Target, the DotD protein from *Paracidovorax wautersii*: MSDEQAVPATARIDIDYVGPVENATRLLSRRLGWDFNVAGKKRSEVIVSLRHEQQDSVTILRDIGTQCGQRCDVHVEVVEGGKSSVALSYRD

Starting binder, a nanobody: QVQLVESGGGLVQPGGSLRLSCAASGIIFELGIMGWYRQAPGKQRELVARSYDESTTDYADSVKGRFTISRDNDKSTVYLQMNSLKPEDTAVYYCNIFGFLGDSIRIRNSWGQGTQVTVSS

The predicted pose of the binder on its target:
């Protein structure tokens, strides 16, 4: 287990991506070293379009949540001194 | 430069097996989300199998129980074991990896050139 795997949430990311919401939320959570959970019933893939340069992961996750609309929710919980997390919840 | 090189396609009789390989370079492989897609003539490209990590996978209903996606982080290679092949599985199979470049900043959604799988009676 590497003590240096997590990066700060302010680390800058370049992304230009059109694809399933779950891929984007999971990849960003993994980079942050945060827990990631998926809940709810996925009827179909929810597609997001992300175009960011030099952007922090939390802002990108917020954009993803906005693009979810009524189809899903992205919940980000930052816990100082503990384990932060991202939850992707599909709405039926 | 991200490179994805597929191999392992070919001609096989119904009921046969093939193992596809996709060797990757230019990315942080162990952090990637990987998939196999296929496209038959006149049809849209469809997801076959996706590996979110070593333990979390997703399959198309049409291949569930017959196909297995796996990854080998030491070899930077993703595999698709295809068993009990049917004529309906005939398609060009594409490797896809969504992940970070070595700088841990730039994200790429990369595709291989494809490998033909033909299941003929």
């Amino acid at each position: 287990m590497s003590d240096e795997q997590a990066v700060p949430a302010t680390a800058r990311i370049d992304i230009d991506y059109v694809g399933p919401v779950e891929n984007a939320t999971r990849l960003l959570s993994r980079r942050l070293g945060w827990d990631f959970n998926v809940a709810g019933k996925k009827r179909s893939e929810v597609i997001v379009s992300l175009r960011h340069e030099q952007q922090d992961s939390v802002t990108i996750l917020r954009d993803i949540g906005t693009q979810c609309g009524q189809r899903c929710d992205v919940h980000v919980e930052v816990v100082e001194g503990g384990k932060s997390s991202v939850a992707l919840s599909y709405r039926d | 430069q991200v490179q994805l090189v597929e191999s392992g396609g070919g001609l096989v009789q119904p009921g046969g097996s093939l193992r596809l390989s996709c060797a990757a370079s230019g990315i942080i492989f162990e952090l990637g989300i990987m998939g196999w897609y296929r496209q038959a003539p006149g049809k849209q490209r469809e997801l076959v199998a996706r590996s979110y990590d070593e333990s979390t996978t997703d399959y198309a209903d049409s291949v569930k129980g017959r196909f297995t996606i796996s990854r080998d982080n030491d070899k930077s290679t993703v595999y698709l074991q295809m068993n009990s092949l049917k004529p309906e599985d005939t398609a060009v199979y594409y490797c896809n990896i969504f992940g970070f470049l070595g700088d841990s900043i730039r994200i790429r959604n990369s595709w291989g050139q494809g490998t033909q799988v033909t299941v003929s009676s």

Every structure here is computed, and the changes in binding are a model's predictions, not observations. Residues are numbered sequentially along each chain, not by an antibody scheme.

## Trial 1: I105V

With I105V, binding is predicted to hold steady. Position 105 lies in CDR3, the third of the nanobody's variable loops. In the starting design, which is the first reference, the binder's Ile105 rests against the target's Ile13, while its backbone hydrogen-bonds with the backbone of the target's Asp14. Val105 keeps both contacts. Valine is slightly smaller but just as apolar, which probably explains why so little changes. The reference stays as it was.

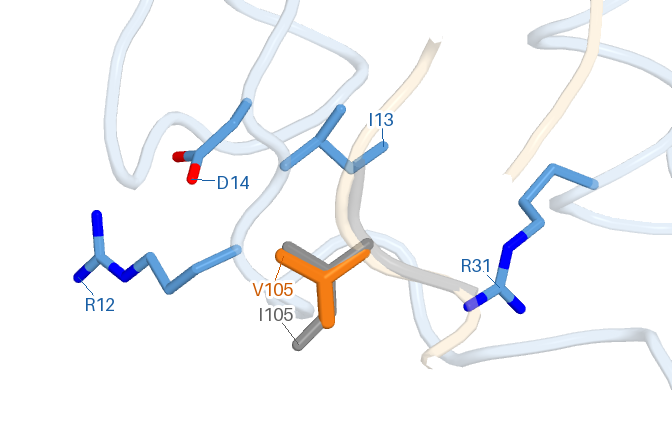
Close-up of I105V, with the old side chain in gray, the new one in orange, and the target's Arg12, Ile13, Asp14 and Arg31 in blue. Here and below, any dashes link polar atoms that lie close in one sampled model; only those that persist from model to model count as bonds in the text.

## Trial 2: Y52K

Mutant: Y52K; predicted classification: affinity-reducing. In CDR2, the reference's Tyr52 lies against the target's Glu22 and Arg26, and its backbone hydrogen-bonds to the target's Arg30. Lys52 gains a salt bridge with Glu22 but brings a positive charge close to Arg26, and the backbone bond is gone. Elsewhere, the binder's Asp53 and Glu54 form new salt bridges with the target's Arg26 and Arg30, while the binder's Arg50 loses its salt bridge with the target's Glu45. The likely problem is a positive charge placed beside an arginine. The reference is kept.

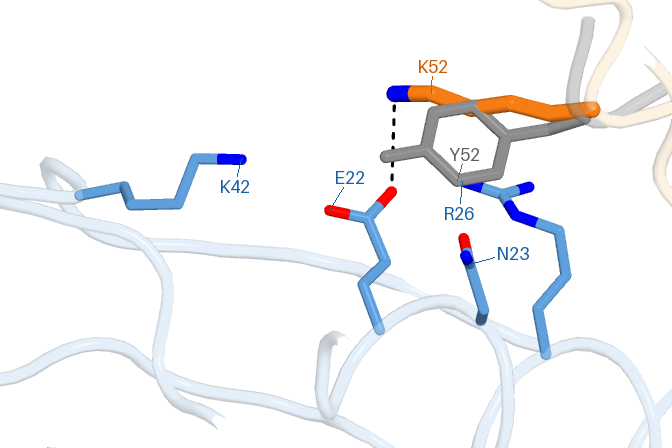
Close-up of Y52K beside the target's Glu22, Asn23, Arg26 and Lys42.

## Trial 3: F98L

Comment attached to F98L: in the model, it seems to help binding. Phe98, in CDR3, touches the target's Ile15, Tyr17, Asn23, Ala24 and Leu27. Leu98 touches only Tyr17, Asn23 and Leu27. The predicted gain is clear, yet the contact list gets shorter, so the contacts do not explain it. A smaller apolar side chain may simply fit this patch with less strain. The candidate becomes the new reference, with Leu98 carried forward.

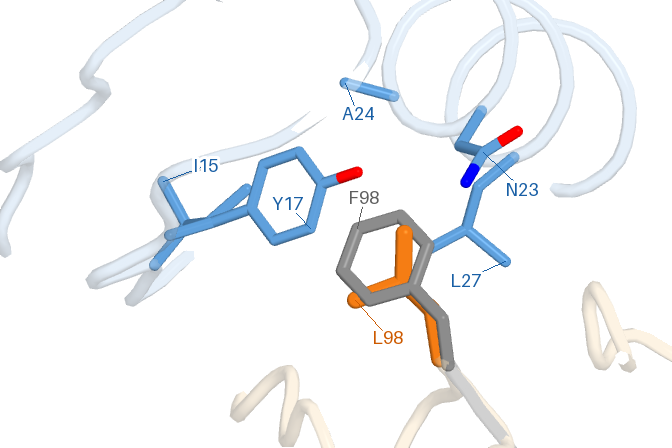
Close-up of F98L beside the target's Ile15, Tyr17, Asn23, Ala24 and Leu27.

## Trial 4: E30W, L31Y and F100D

With E30W, L31Y and F100D together, the association of this binder with the target is predicted to deteriorate badly. In CDR1, the reference's Glu30 hydrogen-bonds to the target's Gln5, whereas Trp30 only grazes Ser2. Leu31 touches the target's Met1 and Arg31; Tyr31 instead reaches Leu27, Arg30 and Arg31, with a backbone hydrogen bond to Arg30. In CDR3, Phe100 covers the target's Ile13, Leu27 and Arg31, while Asp100 keeps only Arg31, now through a salt bridge as well. The binder's Ile105 and Ile107 also lose Ile13. A charged residue in place of an aromatic one beside Ile13 and Leu27 is a plausible cause, but the three replacements cannot be separated here. The reference stands.

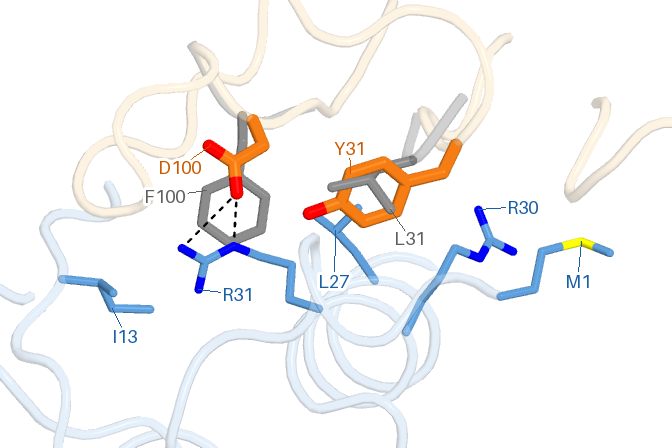
Close-up of L31Y and F100D beside the target's Met1, Ile13, Leu27, Arg30 and Arg31.

## Trial 5: Y52H, G99L and I105L

Next to the reference, the variant with Y52H, G99L and I105L is predicted to bind the target about equally well. His52 keeps Tyr52's contacts with the target's Glu22, Arg26 and Arg30 and adds a hydrogen bond to Arg26. Position 99, in CDR3, has only a faint contact with Leu27 before and after. Leu105 shifts from the target's Ile13 to Val7 but keeps the backbone pairing with Asp14. The binder's Asp58 loses its salt bridge with the target's Lys42, while the binder's Tyr37 gains contacts with Pro20 and Asn23. Histidine, like tyrosine, is a flat aromatic ring, which may be why the contacts at 52 survive. The reference is unchanged.

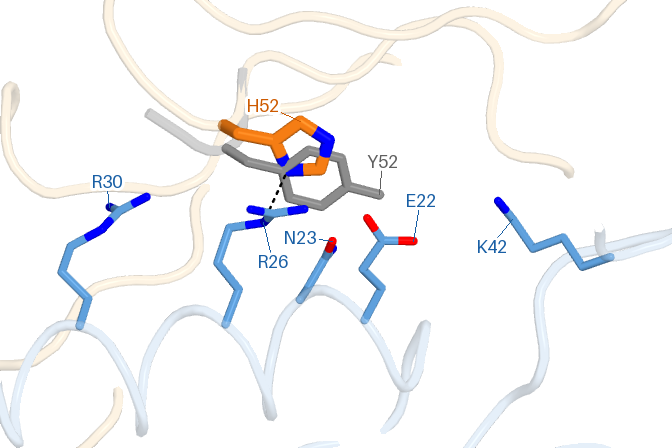
Close-up of Y52H beside the target's Glu22, Asn23, Arg26, Arg30 and Lys42.

## Trial 6: L98Y

Against the target, the L98Y form is predicted to perform far worse than the reference. Leu98 sits against the target's Tyr17, Asn23 and Leu27. With Tyr98, the model does not settle on a reliable placement of the binder, so there are no new contacts to compare. Bulk alone is a doubtful explanation, since Phe98 in the starting design was modelled in place; tyrosine's added hydroxyl, in a largely apolar patch, is a likelier suspect. Leu98 remains in the reference.

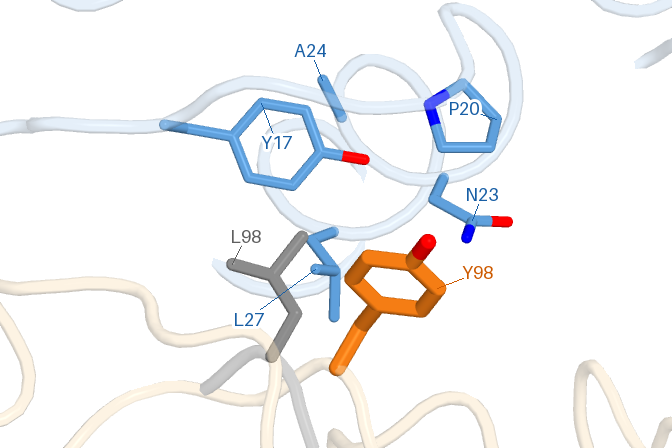
Close-up of L98Y beside the target's Tyr17, Pro20, Asn23, Ala24 and Leu27.

## Trial 7: E30R, G102P and I105N

With E30R, G102P and I105N, binding is predicted to improve. In CDR1, Glu30's hydrogen bond to the target's Gln5 gives way to a set of contacts from the binder's Arg30: a salt bridge with the target's Glu4, a side-chain hydrogen bond to Glu4's backbone, and a backbone hydrogen bond to the target's own Arg30, whose like charge is close by. In CDR3, Gly102 has no steady contact, and Pro102 lightly meets Asp3. Asn105 keeps Ile105's contact with Ile13 and its pairing with Asp14, and adds a hydrogen bond to Arg31, while the binder's Ser104 loses its own bond to Arg31. Opposite charges at the binder's Arg30 and the target's Glu4 may contribute, but the gain belongs to the set. All three replacements enter the new reference.

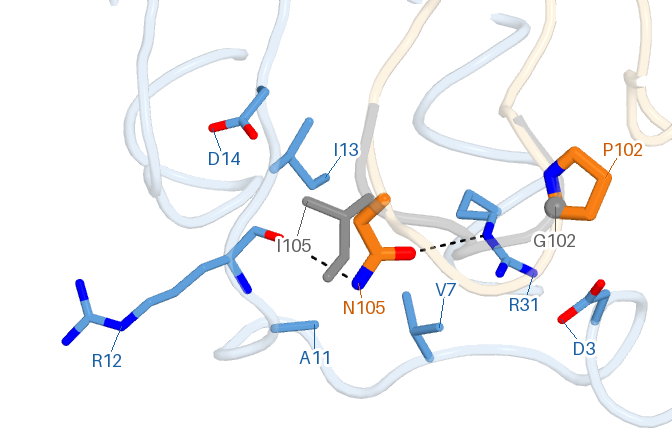
Close-up of G102P and I105N beside the target's Asp3, Val7, Ala11, Arg12, Ile13, Asp14 and Arg31.

## Trial 8: I107V

Mutant: I107V; predicted classification: affinity-enhancing. Ile107, in CDR3, touches the target's Ile13, Ile15 and Leu27, and its backbone pairs with that of Asp14. Val107 gives up Ile13 but keeps the rest. Elsewhere, the binder's Ile28 now touches the target's Glu4, and its Ile33 touches Arg26. These small gains may help, though the contacts explain the improvement only in part. The candidate becomes the reference, carrying Val107.

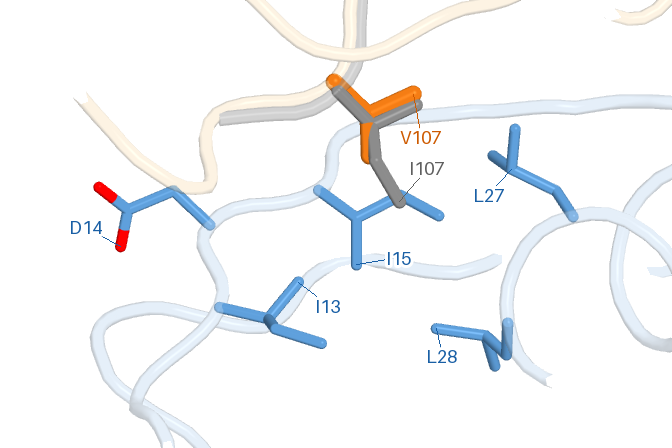
Close-up of I107V beside the target's Ile13, Asp14, Ile15, Leu27 and Leu28.

## Trial 9: L98Y

Comment attached to L98Y, now tried in the newer reference: it seems to hurt binding, and the predicted loss is large. This time the binder is placed, and Tyr98 touches the target's Tyr17 and Leu27 but no longer Asn23. The binder's Asn105 gains a side-chain hydrogen bond to the backbone of the target's Arg12, which does not rescue the candidate. The same explanation remains plausible: a polar hydroxyl suits this patch poorly. The reference keeps Leu98.

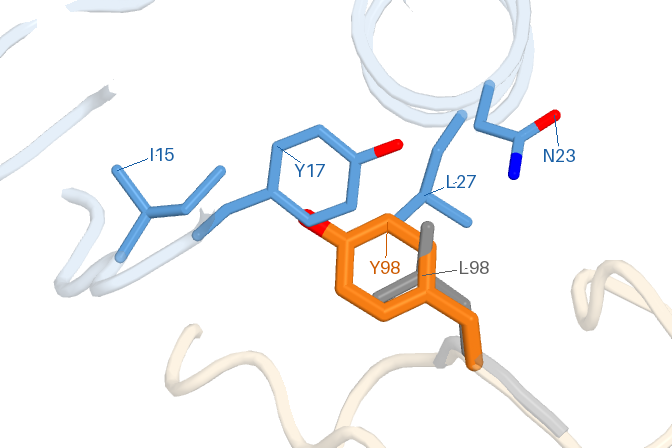
Close-up of L98Y in the newer reference, beside the target's Ile15, Tyr17, Asn23 and Leu27.

## Trial 10: I33V

With I33V, the association of this binder with the target is predicted to hold. In CDR1, Ile33 touches the target's Asn23, Arg26 and Leu27; Val33 loses only Arg26. In partial exchange, the binder's Arg50 and Tyr52 gain contacts with Asn23, and the backbone of its Asp103 hydrogen-bonds to Asp3. Valine is a close, slightly smaller relative of isoleucine, which fits the small effect. The reference is not replaced.

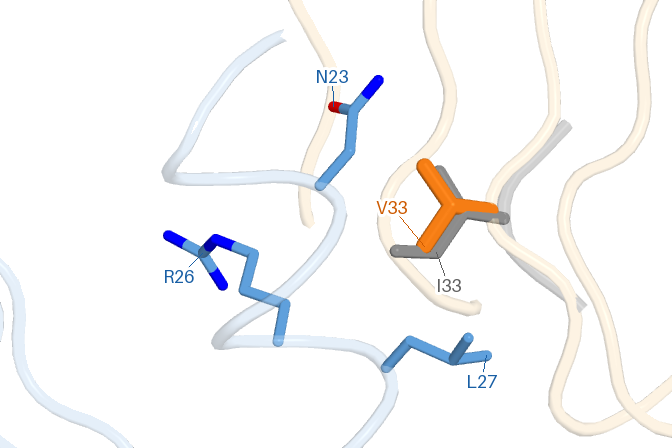
Close-up of I33V beside the target's Asn23, Arg26 and Leu27.

## Trial 11: R30I, L31T and L98Y

Next to the reference, the variant with R30I, L31T and L98Y is predicted to bind the target far worse. Ile30 loses every contact with the target's Glu4 and keeps only the backbone hydrogen bond to the target's Arg30. Thr31 moves from the target's Arg31 to Arg30. Tyr98 again touches Tyr17 and Leu27 but not Asn23. A new salt bridge between the binder's Asp53 and the target's Arg26 does not compensate. L98Y alone was already predicted to be very costly, so it may account for much of the loss; the shares of R30I and L31T remain unknown. The reference stands.

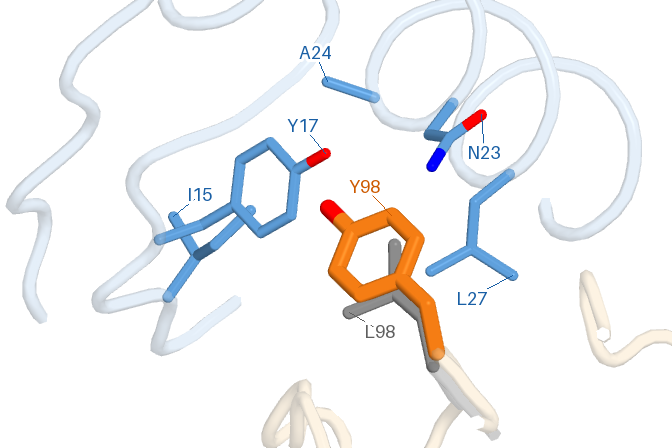
Close-up of L98Y, made together with R30I and L31T, beside the target's Ile15, Tyr17, Asn23, Ala24 and Leu27.

## Trial 12: R106Q

Against the target, the R106Q form is predicted to perform on a par with the reference. Arg106, in CDR3, lies against the target's Asp14 and forms a salt bridge with it. Gln106 is uncharged, so the salt bridge goes while the contact remains. The binder's Ile28 also loses Glu4. The salt bridge apparently adds little to the predicted affinity. Arg106 stays in the reference.

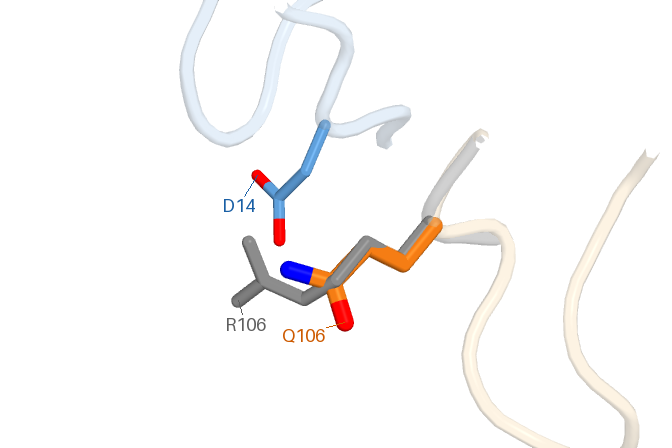
Close-up of R106Q beside the target's Asp14.

## Trial 13: F100L

With F100L, binding is predicted to weaken. Phe100 spans the target's Ile13, Leu27 and Arg31, whereas Leu100 reaches only Arg31. The binder's Leu31 and Ile33 also lose their contacts with Arg31 and Arg26. Leucine is apolar too, so the likely shortfall is the size of the aromatic ring. The reference keeps Phe100.

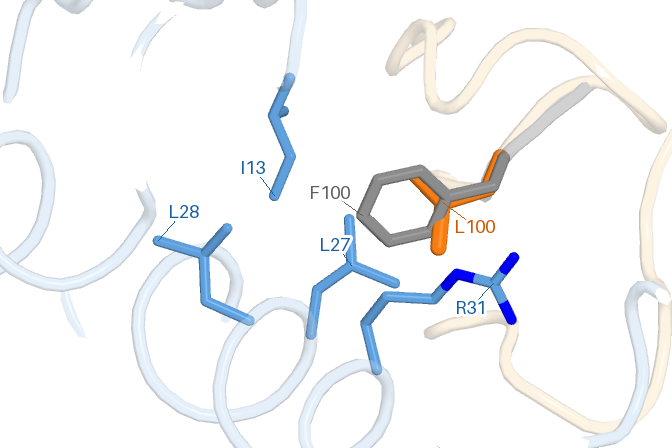
Close-up of F100L beside the target's Ile13, Leu27, Leu28 and Arg31.

## Trial 14: L98D

Mutant: L98D; predicted classification: affinity-reducing. Asp98 hydrogen-bonds to the target's Tyr17 and Asn23 and still touches Tyr17, but it loses Leu27, as does the binder's Val107. The new hydrogen bonds probably do not repay the cost of putting a charge where an apolar side chain sat. The reference is retained.

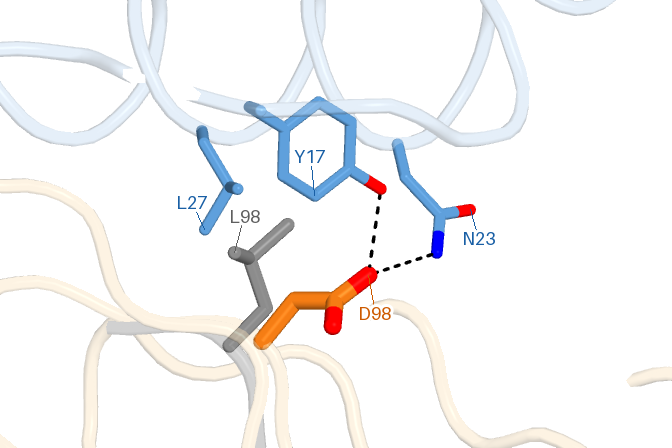
Close-up of L98D beside the target's Tyr17, Asn23 and Leu27.

## Trial 15: L31I

Comment attached to L31I: by prediction, it seems not to matter for binding. Leu31 touches the target's Arg31; Ile31 touches both Arg30 and Arg31, while the binder's Ile28 loses Glu4. The two side chains are equally apolar and equal in size, which fits the result. Leu31 stays.

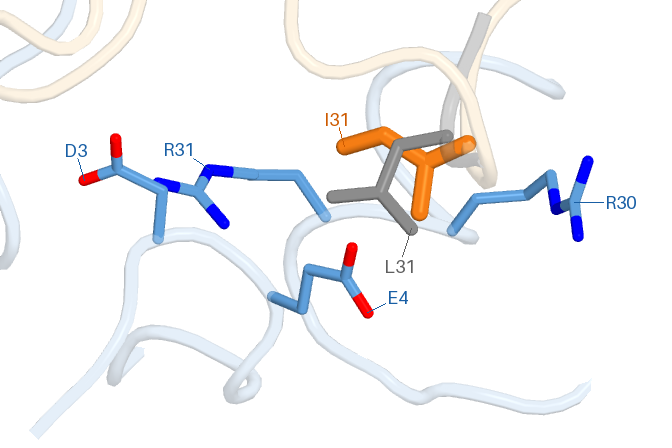
Close-up of L31I beside the target's Asp3, Glu4, Arg30 and Arg31.

## Trial 16: I33L

With I33L, the association of this binder with the target is predicted to deteriorate. Leu33 keeps the target's Asn23 and Leu27 but loses Arg26. That loss cannot be the whole story, because Val33 lost Arg26 too at no predicted cost. The binder's Asp58 also loses its salt bridge with the target's Lys42. Leucine matches isoleucine in size but branches farther from the backbone, so shape may be the issue. Ile33 stays in the reference.

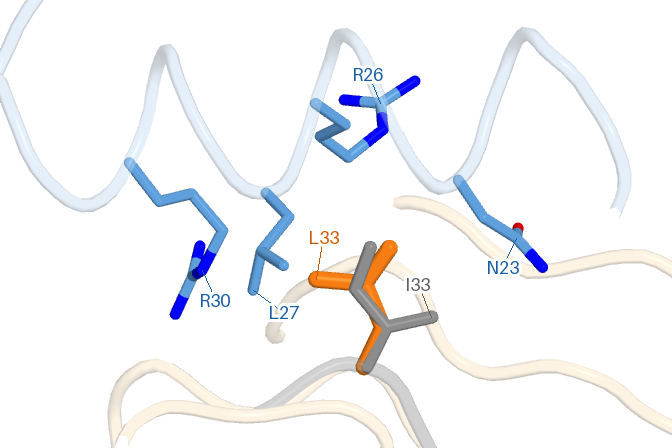
Close-up of I33L beside the target's Asn23, Arg26, Leu27 and Arg30.

## Trial 17: R30G

Next to the reference, the R30G variant is predicted to bind the target equally well. Gly30 has no side chain to form the salt bridge with the target's Glu4, yet its backbone hydrogen-bonds to both Glu4 and the target's Arg30. The binder's Leu31 gains contact with Glu4, and the backbone of its Gly32 bonds to Arg30. These new contacts may offset what was lost. The reference is unchanged.

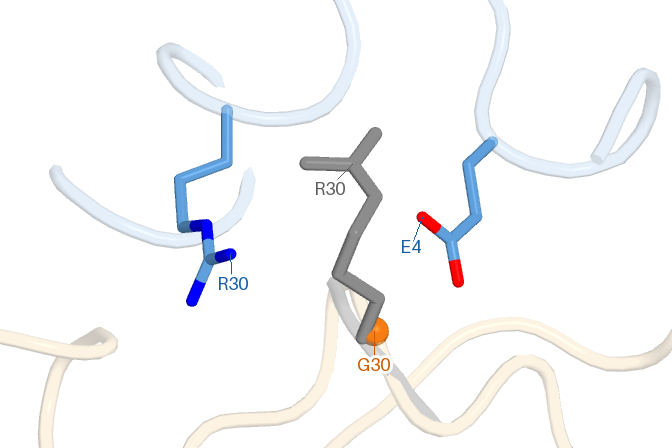
Close-up of R30G beside the target's Glu4 and Arg30.

## The best design

The best design is the candidate from Trial 8, which carries E30R, F98L, G102P, I105N and I107V. It is predicted to bind far better than the starting nanobody.

Final binder: QVQLVESGGGLVQPGGSLRLSCAASGIIFRLGIMGWYRQAPGKQRELVARSYDESTTDYADSVKGRFTISRDNDKSTVYLQMNSLKPEDTAVYYCNILGFLPDSNRVRNSWGQGTQVTVSS

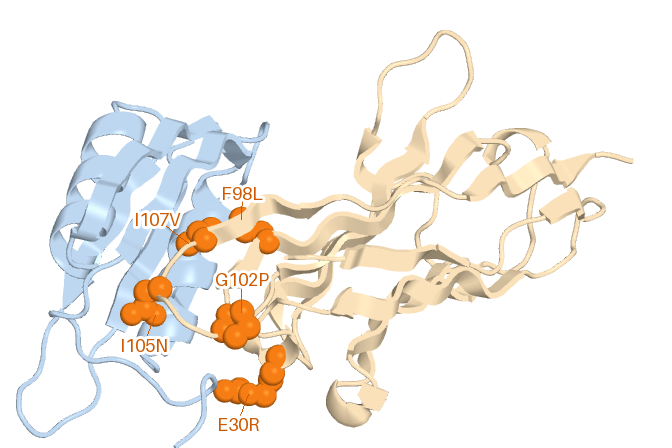
The whole final complex, with the target in pale blue, the binder in pale orange, and the side chains that differ from the start shown as orange spheres.

## What this target wants from a binder

The predictions favor a CDR3 that lays apolar side chains over the target's Ile13, Ile15, Tyr17 and Leu27. Position 98 is the most sensitive one tested: leucine is favored over phenylalanine, aspartate is worse than leucine, and tyrosine is far worse each time. Position 100 favors a large aromatic; phenylalanine outdoes leucine, and aspartate appeared only in a group that failed badly. At 107, valine is favored over isoleucine.

Position 105 is more forgiving. Isoleucine and valine are predicted to be equivalent, leucine was tolerated within a group, and asparagine arrived with a group that improved. All four keep the backbone pairing with the target's Asp14, which seems the feature to preserve.

In CDR1, position 33 favors isoleucine or valine over leucine, and position 31 accepts leucine or isoleucine. In CDR2, position 52 favors tyrosine; histidine was tolerated in a group, but lysine, set near the target's Arg26, is best avoided.

Salt bridges at the rim deserve less trust than they invite. Removing the one from the binder's Arg106 to Asp14, or from its Arg30 to Glu4, left predicted binding about the same. The predictions therefore favor settling the apolar center first, keeping charge and tyrosine's hydroxyl away from position 98, and treating charged contacts at the edge as optional.